# Reviewing minibinder edits against a clostridial ACT domain-containing protein

The target is an ACT domain-containing protein from Clostridia.

Target sequence: MIIKQLSVFVENKKGRLLSIVEILAENDIDISSLSIADTADFGVLRLIVDKPNEAKAALKEAGIVVKITDVVAVVMEDAPGGVAAALRVVYDNDIDVEYMYAAIGKTTGKALMVLRPSDLEKAEEVLTKAGFGAVNPGDIYRI

Starting binder: SNFYFSLGGRLTSEQALKIFREFAEDLEDASDVEKLMRLVRIYMASNPGELDEELEEVLRDLKRKLVRFRAEENQ

All structures and binding effects described here come from computational prediction, with none measured in a laboratory.

## L39Y

L39Y, in the binder's second helix, gives a predicted gain over the starting design. Leucine rests against target F9 and F42; tyrosine keeps both and also reaches target E11. A ring with a polar tip plausibly suits an aromatic patch with an acidic edge. This candidate becomes the reference, the best design so far, on which further edits are made.

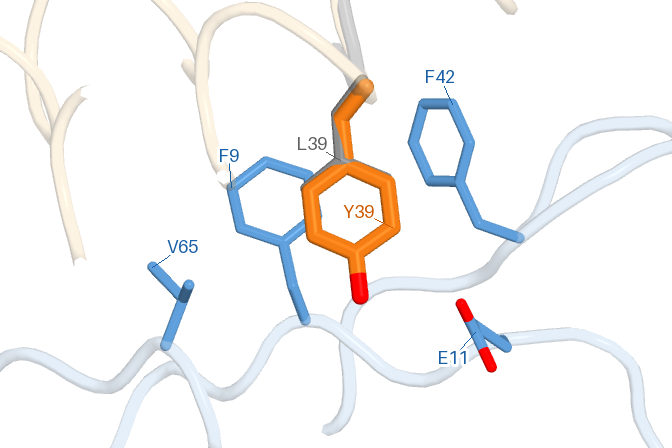
L39Y beside target F9, E11, F42 and V65, with the old side chain gray, the new one orange and target residues blue. Dashes in these pictures mark polar contacts in a single prediction; some don't hold up in repeat predictions, and the text doesn't count them.

## S6N

S6N leaves predicted affinity essentially unchanged. This binder loop position keeps its hydrogen bond to target S35 but loses its backbone pairing with target L34, apparently at little cost. The reference keeps serine.

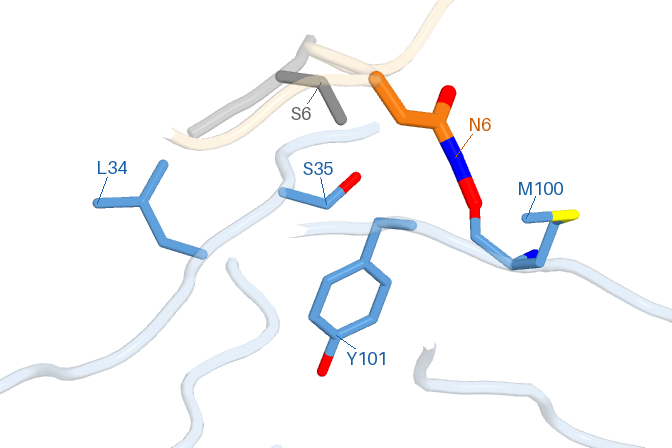
S6N with target L34, S35, M100 and Y101.

## E28L, D32N and I42D

Predicted affinity falls with E28L, D32N and I42D, and the edits are dropped. Binder loop residue E28 and second-helix D32 give up salt bridges to target K56 and K60, although N32 settles against target V65. Aspartate at binder position 42 only grazes target D41, where isoleucine made firm contact. Both the lost charge pairs and the acid placed near an acid could contribute.

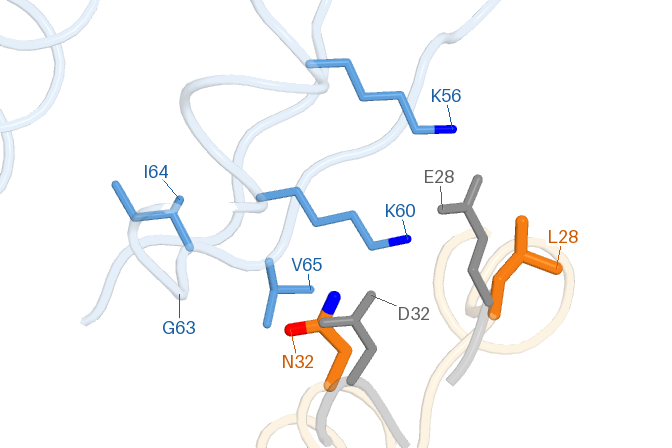
D32N and E28L with target K56, K60, G63, I64 and V65.

## G9R, L11Y and I19Y

G9R, L11Y and I19Y bring a large predicted loss, with no reliable placement of the binder. In the reference, binder G9 and L11 pair their loop backbone with the target's I36 to D38 stretch, while first-helix I19 touches target F9 and V44. Larger side chains may not fit these close quarters, but no single edit can be blamed.

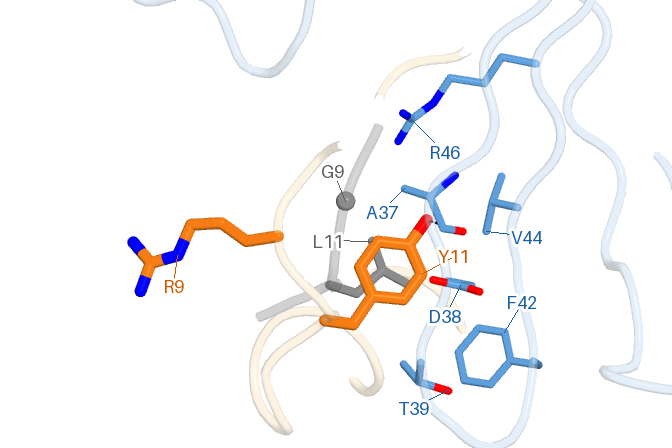
L11Y and G9R with target A37, D38, T39, F42, V44 and R46.

## F23I

With F23I alone, predicted affinity falls sharply and the model finds no convincing bound arrangement. Binder F23, in the first helix, lies across target S7, F9, V65, V66 and K67. Isoleucine is also hydrophobic, but its shorter, branched shape probably cannot cover this strand surface as a flat ring does.

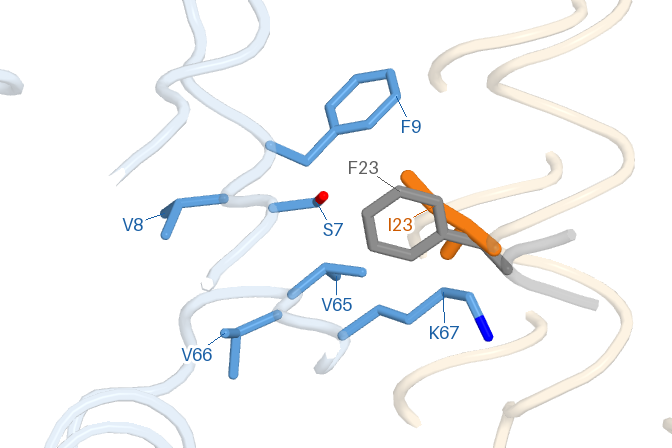
F23I with target S7, V8, F9, V65, V66 and K67.

## R10V

The loop edit R10V produces a predicted loss. Binder R10 leans on target T39, whereas valine merely brushes target D38, and neighboring binder G9 loses its backbone bond to target I36. A short, branched residue may disturb the way this loop follows the target strand.

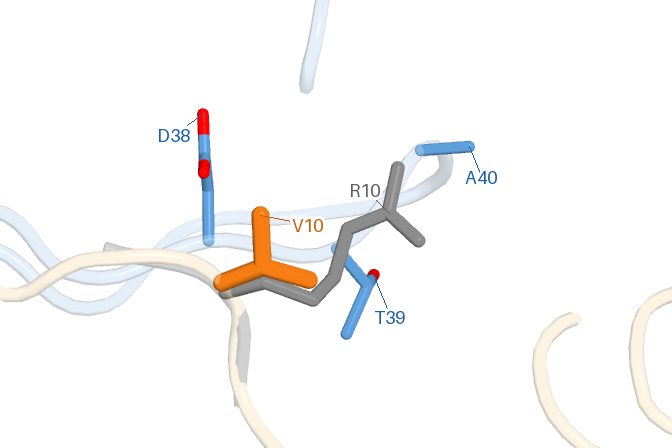
R10V with target D38, T39 and A40.

## Y4L, L11N and K35P

Together, Y4L, L11N and K35P cause a large predicted loss. The binder sits differently: its loop residue 4 leaves target A103, and N11 retains none of leucine's hold on target A37, D38 and T39. In the second helix, proline still touches target V65 but cannot make lysine's hydrogen bond to the target G63 backbone. It may also strain the helix.

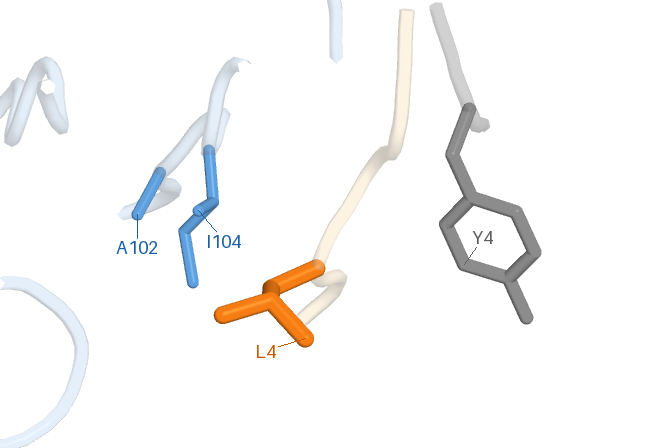
Y4L with target A102 and I104, the old binder superimposed on the new pose.

## F3A, F20M and E22R

Predicted affinity drops steeply for F3A, F20M and E22R. Binder loop residue 3 lets go of target I31, S32 and L34, and first-helix M20 keeps target F42 but loses F9. The charge reversal at binder position 22 trades a salt bridge with target R116 for one with E98, leaving like charges near R116. Binder K18 loses its own pairing with E98, so the new bridge may only displace an existing one.

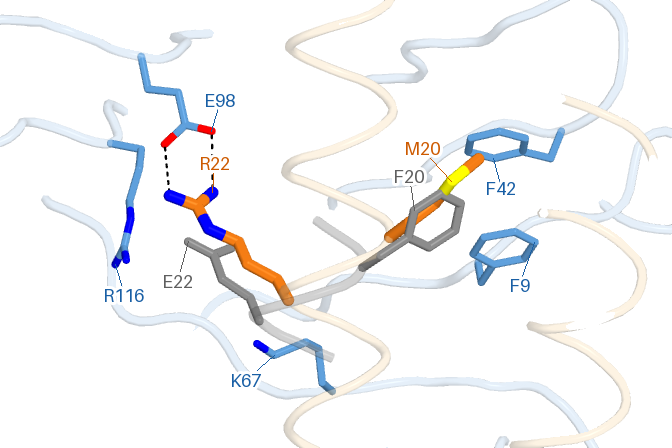
E22R and F20M with target F9, F42, K67, E98 and R116.

## F3S, L7G and A16M

F3S, L7G and A16M yield a predicted gain, and all three enter the reference. Binder M16, in the first helix, reaches target F9 and F42, where alanine had no lasting contact. In the loop, S3 gives up phenylalanine's contacts with target I31, S32 and L34, while position 7 stays peripheral. Methionine's flexible, hydrophobic chain is a plausible source of the gain, though it is not tested alone. The result also suggests that losing F3 does not by itself explain the preceding candidate.

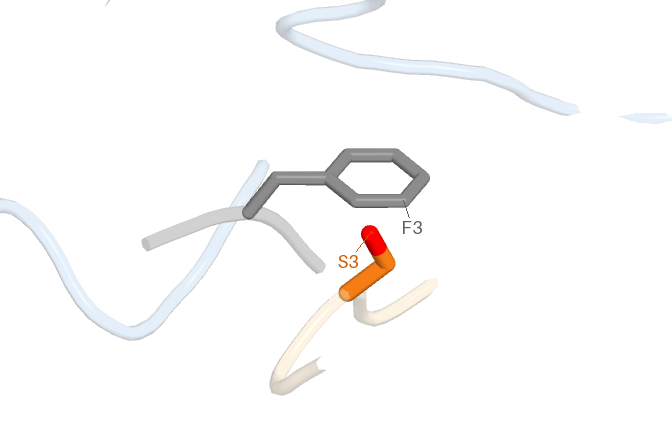
F3S, with the old binder superimposed on the new pose and no target residue near enough to draw.

## F20L, D32Y and R38L

A large predicted loss follows F20L, D32Y and R38L. Binder L20 keeps target F9 but loses F42, and binder M16 slips off F9. In the second helix, Y32 exchanges the salt bridge to target K60 for contact with V65, and L38 loses a faint touch on target E11. Like methionine earlier, leucine at position 20 reaches only one of the target rings, hinting that phenylalanine's breadth matters.

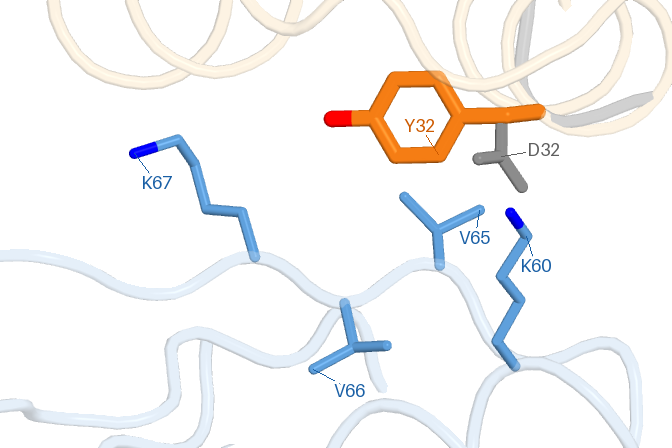
D32Y with target K60, V65, V66 and K67.

## F23M

F23M lowers predicted affinity sharply. Methionine in the binder's first helix still reaches target F9, V65, V66 and K67, losing only S7, so the contacts alone hardly explain the size of the drop. Taken with F23I, it suggests that the site needs a rigid aromatic face as well as hydrophobicity.

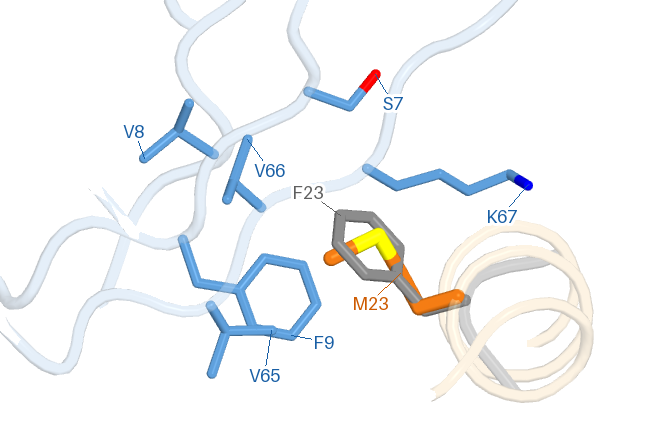
F23M with target S7, V8, F9, V65, V66 and K67.

## R10Q

Predicted affinity holds about level with R10Q, and the reference keeps arginine. Like valine, glutamine in this binder loop leaves target T39 and only skims D38, yet here no backbone bond is lost. Neither the charge nor the T39 contact seems essential; a longer, flexible polar chain may be enough.

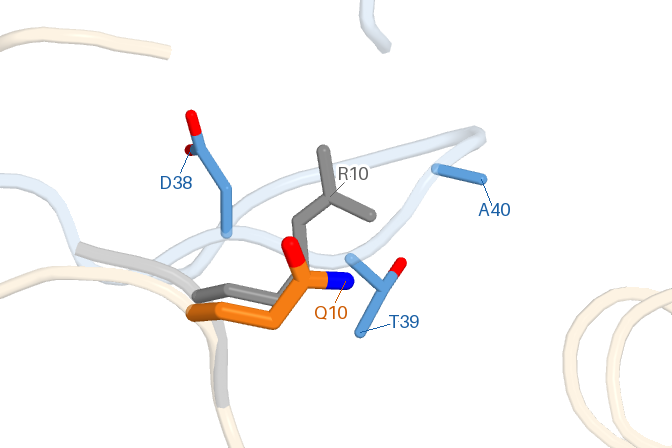
R10Q with target D38, T39 and A40.

## Y4W, I19L and D29A

The candidate carrying Y4W, I19L and D29A shows a predicted loss. Binder position 4 has no stable target contact with either ring, and L19 touches target V44 as isoleucine does. The clearest change is electrostatic: binder loop residue 29 loses its salt bridge to target K60, and binder D26 switches from target K67 to K56. That may account for the loss.

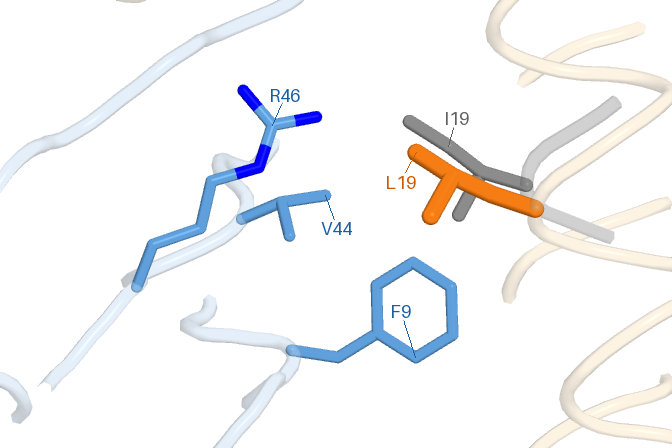
I19L with target F9, V44 and R46.

## K18Q, E28K and Y39A

Predicted affinity falls far with K18Q, E28K and Y39A. Binder positions 18 and 28 lose their salt bridges to target E98 and K56, and A39 keeps target F9 and F42 but no longer reaches E11 or V65. The binder also moves, breaking the bridges from its E22 and D26 to target R116 and K67. The cost is probably shared between charge pairing and packing.

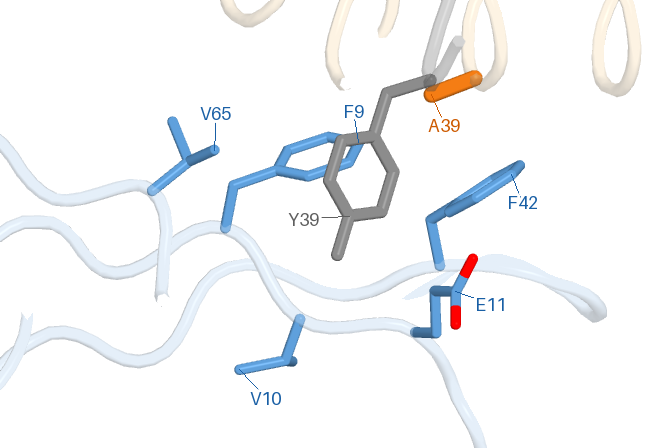
Y39A with target F9, V10, E11, F42 and V65.

## K18S, D26S and Y39L

K18S, D26S and Y39L result in a predicted loss. The serines in the binder's first helix cannot maintain the salt bridges to target E98 and K67. Leucine at binder position 39 gives up target E11 and V65, undoing the edit that earns a predicted gain on its own.

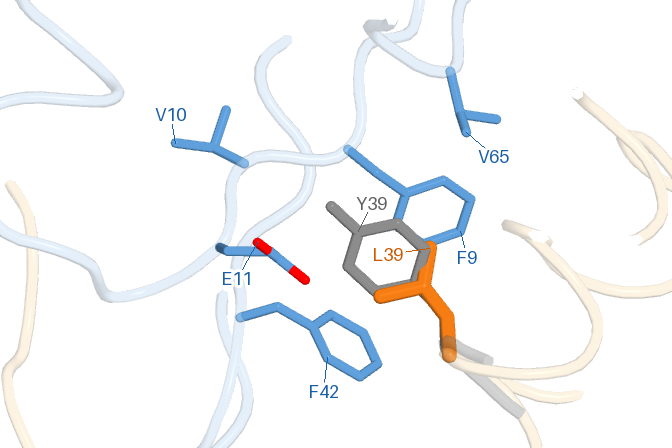
Y39L with target F9, V10, E11, F42 and V65.

## S3N, I19R and D32E

For S3N, I19R and D32E, the predicted loss is large. Binder R19 still touches target V44 and pairs with E98, but brings a positive charge near target R46, while binder E22 loses its bridge to target R116. Binder E32 touches target K60 without aspartate's salt bridge, and position 3 stays unengaged. Charge at the hydrophobic position 19 is a likely, though unisolated, cause.

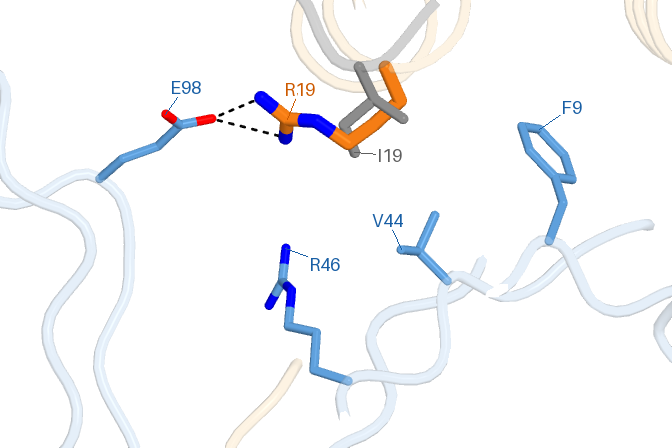
I19R with target F9, V44, R46 and E98.

## Y4E, S6N and D32S

Predicted affinity rises with Y4E, S6N and D32S, which are carried into the reference. The contacts explain little of this. Binder E4, replacing an unengaged tyrosine, sits near the like charge of target D96; N6 moves from grazing target M100 to grazing R46, E98 and Y99; and S32 loses the bridge to target K60. Binder L27 and D29 do gain contact with target V65 and K60, so the smaller serine may let that loop settle closer.

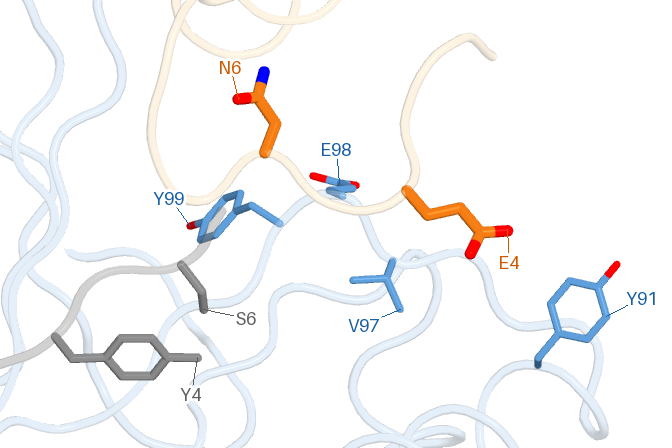
Y4E and S6N with target Y91, V97, E98 and Y99, the old binder superimposed on the new pose.

## G8Y, M16W and S32F

G8Y, M16W and S32F lead to a large predicted loss. Binder W16 leaves target F9 and spreads over D38, T39, F42, G43 and V44. Binder F32 gains contact with target K60 and G63 to V65, while loop residue 8 stays marginal. Meanwhile, binder L11 loses its backbone bond to target D38 and binder F5 leaves target V97. The added bulk seems to pry the loop away.

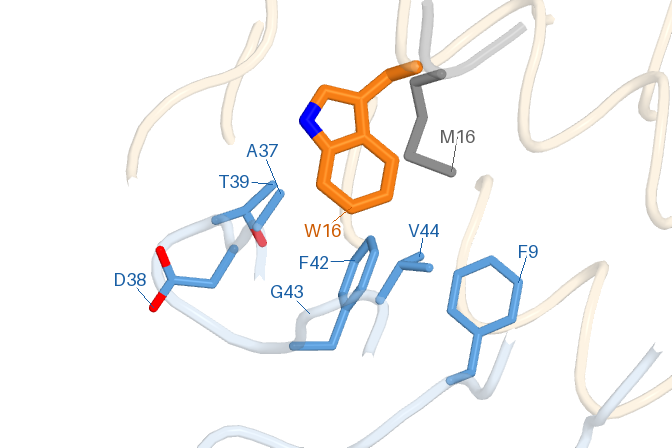
M16W with target F9, A37, D38, T39, F42, G43 and V44.

## What the target wants from a binder

The best design carries F3S, Y4E, S6N, L7G, A16M, D32S and L39Y. It has a confidently modelled interface and a large predicted gain over the start.

Final binder: SNSEFNGGGRLTSEQMLKIFREFAEDLEDASSVEKLMRYVRIYMASNPGELDEELEEVLRDLKRKLVRFRAEENQ

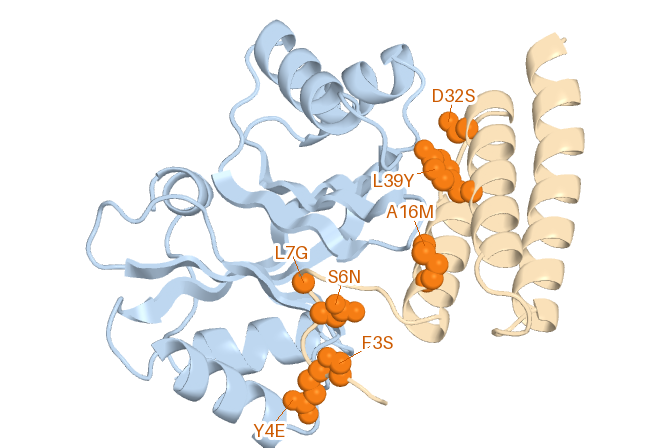
The final complex, with the target pale blue, the binder pale orange and side chains changed from the start as orange spheres.

The predictions favor a hydrophobic cover over target F9 and F42. Single edits give the firmest evidence: binder position 23 needs phenylalanine rather than isoleucine or methionine, and position 39 prefers tyrosine to leucine. Combined edits also support binder M16, I19 and F20, with L36 and Y43 as untested neighbors.

They favor keeping binder G9 and L11 against the target's I36 to T39 stretch, with arginine or glutamine between them. Around the rim, they support binder K18 opposite target E98, and acidic binder residues at 22, 26 and 29 opposite target R116, K67 and K60. Binder positions 3 and 4 need not be aromatic, and position 32 can do without its charge.

Avoid valine at binder position 10 and, more tentatively, charge at 19, charge reversals on the rim and bulky residues that crowd the loop's backbone pairing with the target.